Residue replacements in a minibinder against a bacterial vitellogenin domain-containing protein

The surface that the binder covered was built from helices and neighbouring loops, and it mixed nonpolar side chains with polar and charged ones. It belonged to the target, a bacterial vitellogenin domain-containing protein. All structures and binding outcomes described here were computed, not measured.

Target sequence: MYNYISIQPYKIQQNQYIPCQLPQGNRNYTIVDKNKVDHFVSQKEAALPYLTDILIHSNNETQIVETLHIVNSMLDNGVKGIEKMYPVLSRFNNTTSPNIQTYLAGIYRKTQVPDAFGPLIKMLIQNSIRPQTSNFDPNEEIGGAILSYISDRFKNQPQK

Starting sequence of the 93-residue minibinder: MKTYEEKLDNLVEMIADIIENPTEEKVKEFKKELKEVESEYGVKVPKEFIKALKEGDVEKAVEVLKKNRASISEADYMGIKGYAEGGEALEEQ

Predicted complex (target, then binder):
């Protein structure tokens, strides 16, 4: 099985990147080519330097969102070490992009990096005092991430 | 003395502290700081959020903010930008 994955070098093809229409519930999702996702998932932590380099240097929102989606999918498939990307990810904590906020919140929810808790709360509050500018609200994902952090703290260290 | 952003960051720190260990005194202090921000910048946070914090119901407090975007009017928000920057000093030019 590993030979199949290593035999076909996956090319990142922008023309197969189809922006997702909002699903029911007014969410904004981006569809990434399944073959591209499978390629990065199969590379595991070895892909992280490449994805990190993209997040450091890109100013293209589409490319940033695609990369964050891939990282989310890697987390869903048990890839380790993504919490070490927090210093690079934190550069997006003050973004106003609903798509970036949504995928960023998903990564923080799954990695539970302690330093992301304050930024998540800040994003939620700042979005709550701004007029909604799109058909979806990233606060659904941000709020879910915050609740996940709170639930984890109470289960691991019950207050007395 | 402090900028709007610095006051907002302080409010976030106070909320995080309340979430970790809620007490009436922490919520009272948060309410005091919040009223200063509301008075100075014309911002209004839903009463349900404060009530949930007083009850120690953090889940409810987060849910209130998830759904509260329609309760902060665009006119109030634009008033904050105009007041803080004098209308002409908008950095987006």
């Amino acid at each position: 099985m590993y030979n199949y994955i290593s035999i076909q070098p996956y090319k990142i093809q922008q023309n197969q990147y189809i922006p997702c229409q909002l699903p029911q519930g007014n969410r904004n999702y981006t569809i990434v080519d399944k073959n591209k996702v499978d390629h990065f998932v199969s590379q595991k932590e070895a892909a992280l330097p490449y994805l990190t380099d993209i997040l450091i240097h890109s100013n293209n929102e589409t490319q940033i969102v695609e990369t964050l989606h891939i990282v989310n999918s890697m987390l869903d498939n048990g890839v380790k070490g993504i919490e070490k990307m927090y210093p690079v990810l934190s550069r997006f904590n003050n973004t106003t992009s609903p798509n970036i906020q949504t995928y960023l919140a998903g990564i923080y929810r799954k990695t539970q990096v302690p330093d992301a808790f304050g930024p998540l709360i800040k994003m939620l509050i700042q979005n709550s005092i701004r007029p909604q500018t799109s058909n979806f609200d990233p606060n659904e994902e941000i709020g879910g991430a915050i609740l996940s952090y709170i639930s984890d703290r109470f289960k691991n260290q019950p207050q007395k | 003395m402090k900028t709007y952003e610095e006051k907002l960051d302080n409010l976030v720190e106070m909320i995080a502290d309340i979430i970790e260990n809620p007490t009436e005194e922490k919520v009272k202090e948060f309410k005091k700081e919040l009223k200063e921000v509301e008075s100075e910048y014309g911002v209004k946070v839903p009463k349900e959020f404060i009530k949930a914090l007083k009850e120690g119901d953090v889940e409810k407090a987060v849910e209130v903010l998830k759904k509260n975007r329609a309760s902060i009017s665009e006119a109030d928000y634009m008033g904050i930008k105009g007041y803080a920057e004098g209308g002409e000093a908008l950095e987006e030019q």

Each mutant was made from the best design so far, called the incumbent, and compared with it. The starting design, which was the first incumbent, could not be placed reliably on the target.

With L65E/E74K, the binder was predicted to hold the target less firmly. The replacements put a charge in place of a leucine in binder helix 4 and reversed a charge in helix 5. Neither design had a dependable pose, so contacts could not explain the loss.

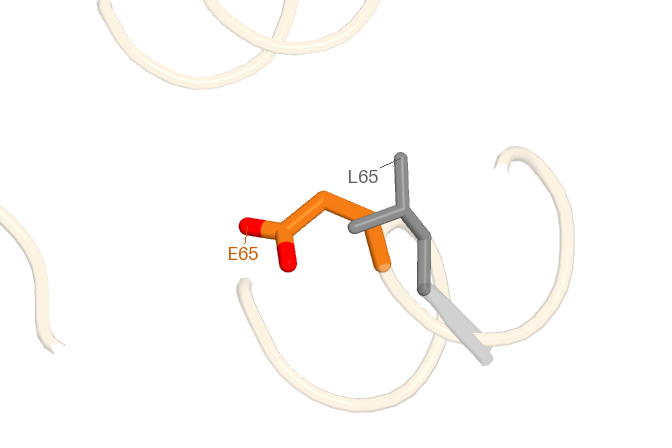
The L65E site, with the old binder laid onto the new pose, shows the old side chain in gray and the new in orange, with no target residue (blue in other close-ups) near enough to be drawn. These views use one predicted model apiece and draw its polar contacts as dashes; only those that persist from model to model count as bonds in the text.

Carrying E20K, the binder formed a modelled interaction with the target that roughly matched that of the incumbent. This charge reversal in binder helix 1 left the binding mode unresolved and was not kept.

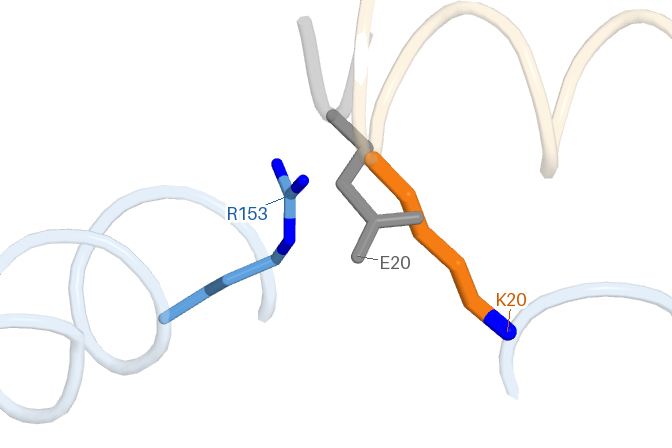
Binder replacement E20K is shown with target Arg153.

Against the incumbent, the L65F mutant lost on predicted affinity. The side chain in binder helix 4 stayed nonpolar but became larger and aromatic. Hydrophobicity alone may therefore not have been enough here, although no trustworthy contacts were available to check this.

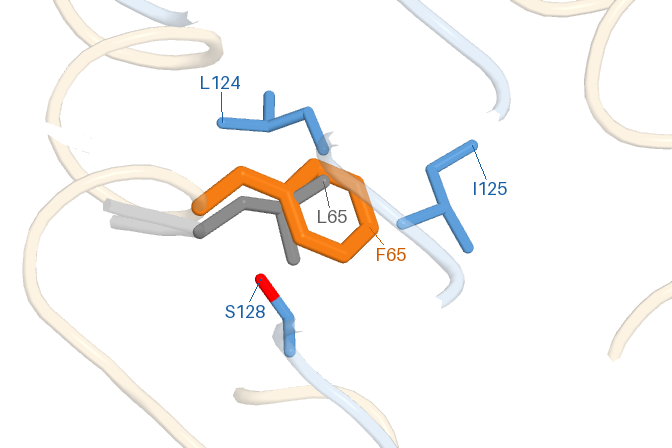
L65F is shown with target Leu124, Ile125 and Ser128.

The computed binding outcome for I19N/K66E, relative to the incumbent, was a loss. A nonpolar residue in binder helix 1 became polar, and a positive charge in helix 4 became negative. The pose remained uncertain, and the two effects could not be separated.

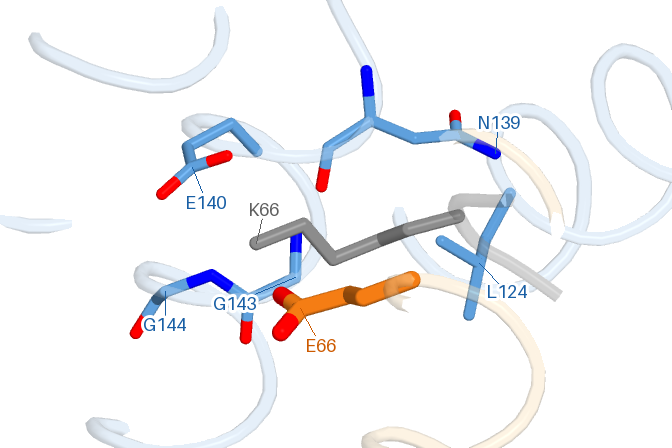
K66E is shown with target Leu124, Asn139, Glu140, Gly143 and Gly144.

For the R69K mutant, the predicted affinity declined. Lysine kept the positive charge of this binder loop position but lacked the flat, hydrogen-bonding guanidinium group of arginine. This suggested that more than charge mattered, although neither design had a reliable pose.

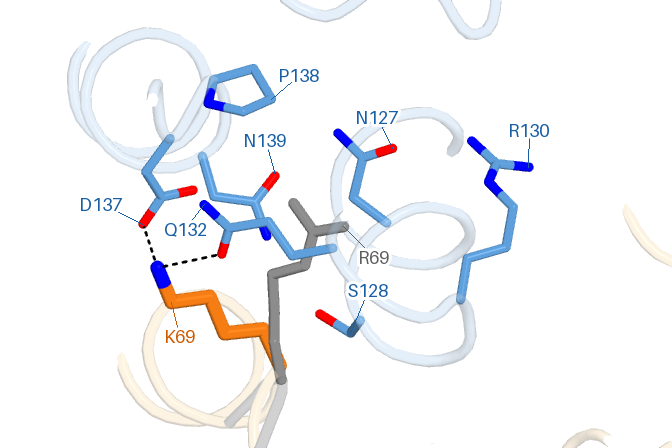
R69K is shown with target Asn127, Ser128, Arg130, Gln132, Asp137, Pro138 and Asn139.

With E5N, the binder was expected to hold the target less firmly. The replacement shortened a side chain in binder helix 1 and removed its negative charge. The binder still had no well-defined placement from which to read a cause.

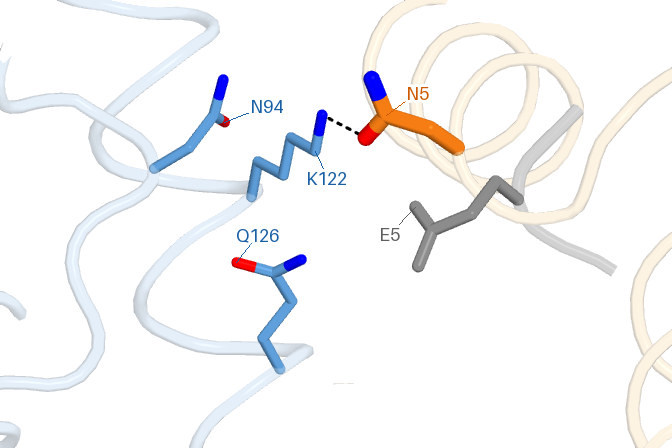
E5N is shown with target Asn94, Lys122 and Gln126.

Carrying E59D/R69Q, the binder formed a weaker predicted interaction than the incumbent did. An acidic side chain in binder helix 4 was shortened, and the loop arginine became a neutral amide. Losing the arginine may have contributed, as with R69K, but the pose stayed unresolved and neither replacement was tested alone.

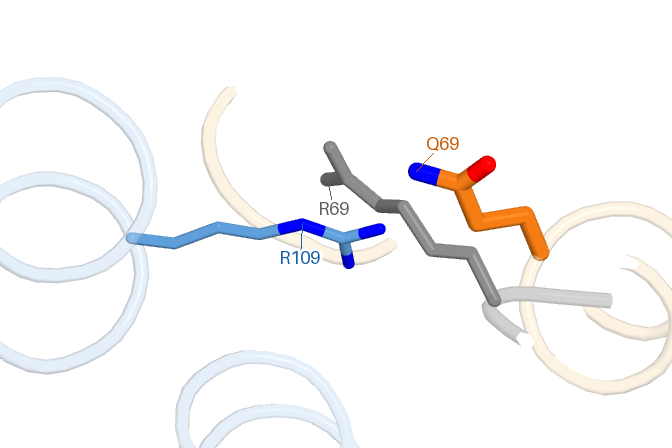
R69Q is shown with target Arg109, with the old binder laid onto the new pose.

Against the incumbent, I19K/L65I lost on computed affinity. It introduced a charge at a nonpolar position in binder helix 1 and a beta-branched side chain, generally less suited to helices than leucine, in helix 4. The modelled contacts were too uncertain to implicate either.

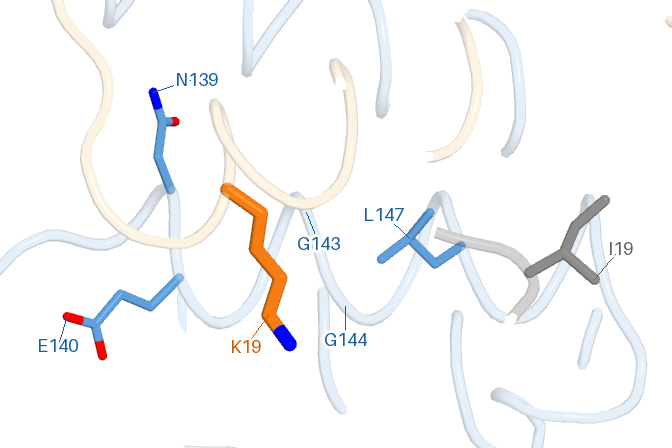
I19K is shown with target Asn139, Glu140, Gly143, Gly144 and Leu147, with the old binder superposed on the new pose.

The predicted binding outcome for D9Y/R69L, compared with the incumbent, was a loss. Charged residues in binder helix 1 and the loop gave way to an aromatic and an aliphatic side chain. The added nonpolar surface did not settle the pose, and the cause remained open.

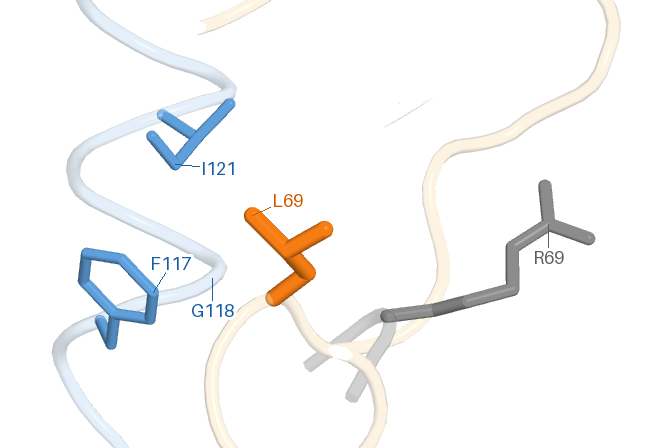
R69L is shown with target Phe117, Gly118 and Ile121, with the old binder laid onto the new pose.

For V12I/K66N, the modelled affinity declined. Binder position 12 in helix 1 grew by one carbon, and position 66 in helix 4 lost its charge. As in I19N/K66E, removal of the lysine came with a second replacement, and no dependable contacts distinguished their effects.

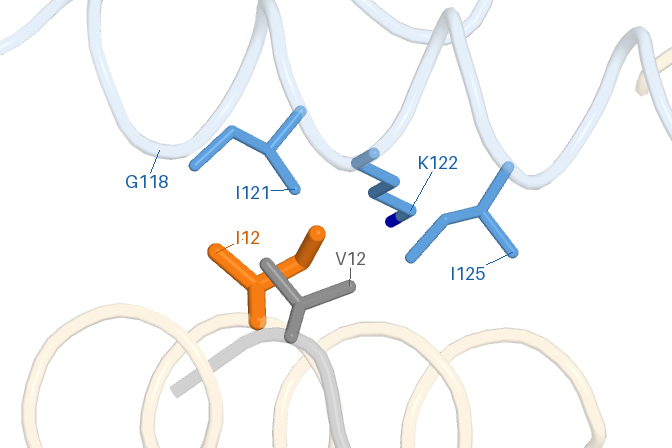
V12I is shown with target Gly118, Ile121, Lys122 and Ile125.

With L65E/E74Y, the binder was predicted to grip the target less firmly. Glutamate in binder helix 4 was now paired with an aromatic residue in helix 5, again without a reliable pose. Every mutant lacking binder Leu65 had fared worse, suggesting a preference for leucine, though only L65F isolated the position. The starting design remained the incumbent.

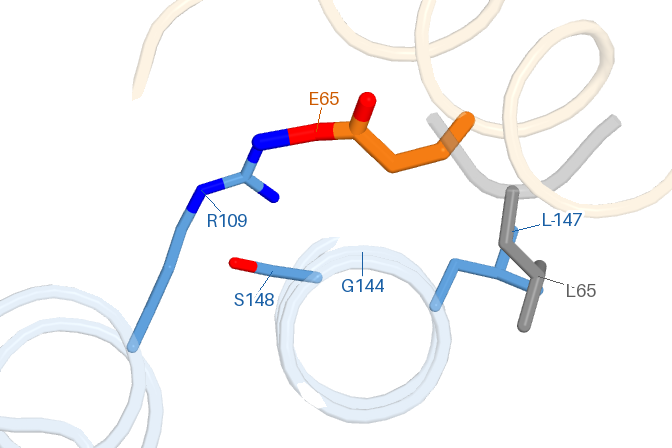
L65E is shown with target Arg109, Gly144, Leu147 and Ser148, with the old binder superposed on the new pose.

Carrying E5D/A70N, the binder formed a far stronger predicted interaction than the incumbent did. Where no contacts could be assigned before, Asp5 in binder helix 1 now made a salt bridge with target Lys122, while Asn70 in the binder loop made no consistent contact with the target. A short acidic side chain may have suited the lysine, which would fit the loss seen with the similarly sized but neutral asparagine in E5N. Asn70 might also have helped by shaping the loop, so neither replacement could be credited alone. Both were carried forward in the new incumbent.

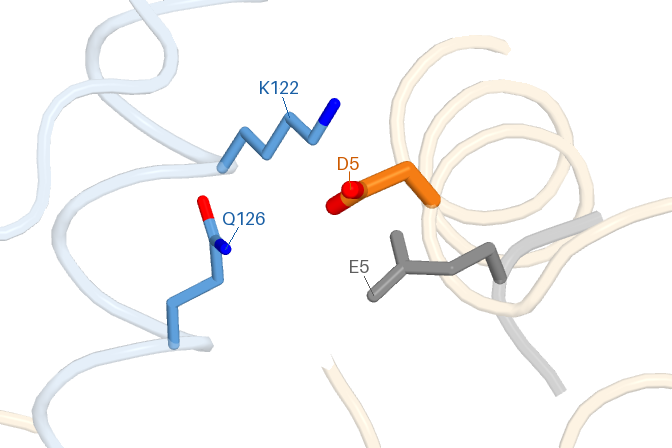
E5D is shown with target Lys122 and Gln126.

Against this incumbent, the A16V mutant won on predicted affinity. Ala16 in binder helix 1 had rested against target Phe117, and valine kept that partner while the pose shifted. The larger nonpolar side chain plausibly covered the aromatic ring more fully, although the shift itself may have contributed. A16V joined E5D/A70N in the incumbent.

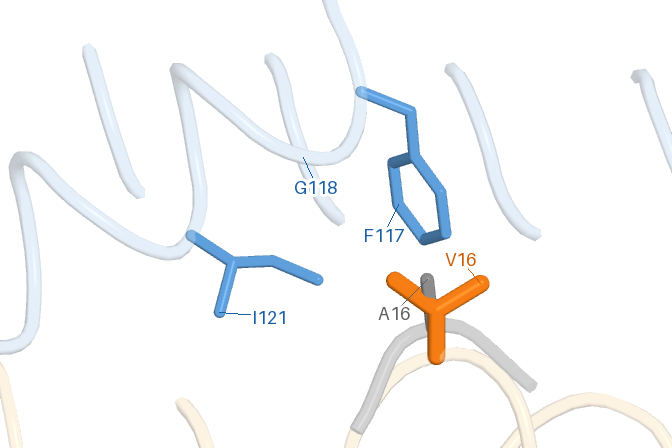
A16V is shown with target Phe117, Gly118 and Ile121.

The computed binding outcome for V12S, relative to the incumbent, was a large loss. Val12 in binder helix 1 had lain against target Gly118, Ile121 and Lys122, whereas serine reached only Ile121 and Lys122. The pose shifted, and binder Asp9 came to lean on target Lys122. Glycine leaves a hollow on a helix surface that valine can fill, and the small, polar serine probably left it poorly covered. The replacement was discarded.

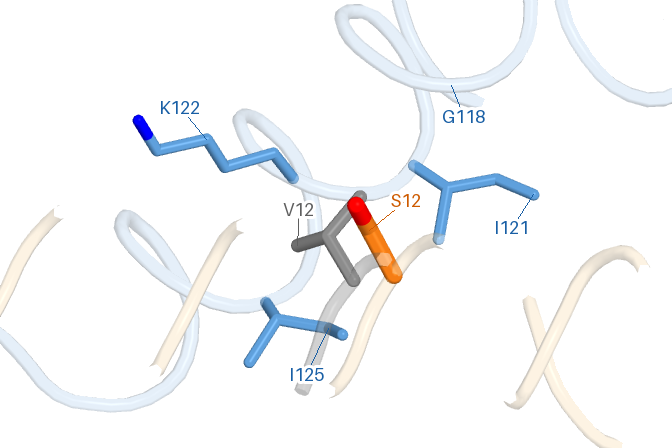
V12S is shown with target Gly118, Ile121, Lys122 and Ile125.

For the L8V mutant, the predicted affinity declined sharply. Valine in binder helix 1 still touched target Lys122 and Gln126, as leucine had, but the salt bridge between binder Asp5 and target Lys122 was lost. The longer leucine may have held the lysine, or the binder helix, in position for that charge pair. The incumbent was retained.

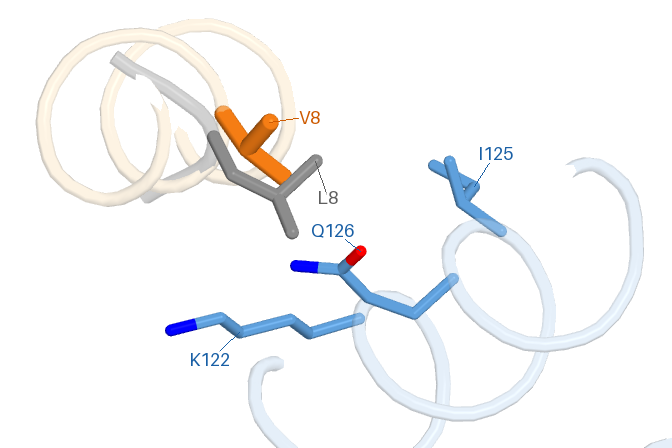
L8V is shown with target Lys122, Ile125 and Gln126.

The best design overall was E5D/A16V/A70N, which had a confidently modelled interface and was predicted to bind far better than the starting design.

Final sequence: MKTYDEKLDNLVEMIVDIIENPTEEKVKEFKKELKEVESEYGVKVPKEFIKALKEGDVEKAVEVLKKNRNSISEADYMGIKGYAEGGEALEEQ

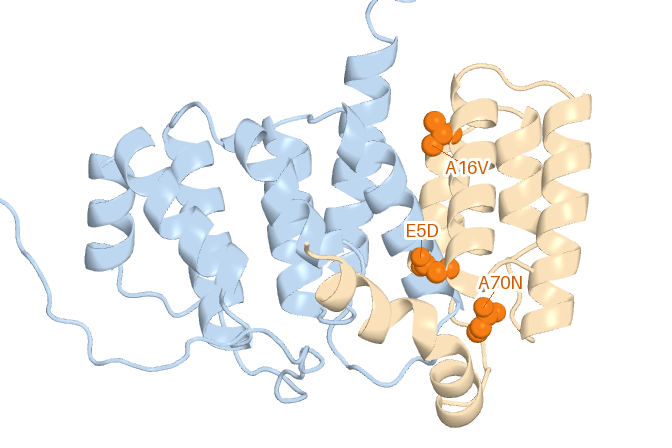
The whole final complex is shown with the target in pale blue, the binder in pale orange and the side chains of E5D/A16V/A70N as orange spheres.

Taken together, the predictions favored a binder that covered the nonpolar side chains of the target helices and paired with the charges around them. In binder helix 1, Leu8 lay against target Lys122 and Gln126, and Val12 against target Gly118, Ile121 and Lys122. Binder Ile15 met target Ile121, binder Val16 met Phe117, and binder Ile19 met Phe117 and Phe154. The clearest preferences were for the reach of leucine at position 8, valine over serine at 12 and valine over alanine at 16. Acidic residues flanked this strip, with binder Asp5 and Asp9 pairing with target Lys122, and binder Glu20 with target Arg153. The need for Glu20 was uncertain, since reversing its charge in the starting design had made little difference.

Binder helix 4 supplied further nonpolar cover, with Val58 on target Ile150, Val62 on target Leu124, Gly143, Ile146 and Leu147, and Leu65 on target Leu124, Ile125 and Ser128. Beside these, binder Lys66 paired with target Glu140. In the following loop, binder Arg69 made a salt bridge with target Asp137 and a hydrogen bond to the backbone of target Asn127. Binder Asn68 and, in the final model, the backbone of Asn70 formed hydrogen bonds to the backbone of target Ser128. These contacts offered a plausible reason to keep leucine at 65 and arginine at 69, although those positions were tested only before the pose was resolved.

The predictions thus favored well-fitted aliphatic side chains on binder helices 1 and 4, a short acid facing target Lys122, and basic residues facing target Asp137 and Glu140. They disfavored shortening binder Leu8, making position 12 small and polar, placing a neutral amide at 5, enlarging Leu65 to phenylalanine and exchanging Arg69 even for lysine. Polar or charged residues at binder position 19 and removal of Lys66 also appeared unfavorable, but that evidence came only from paired replacements.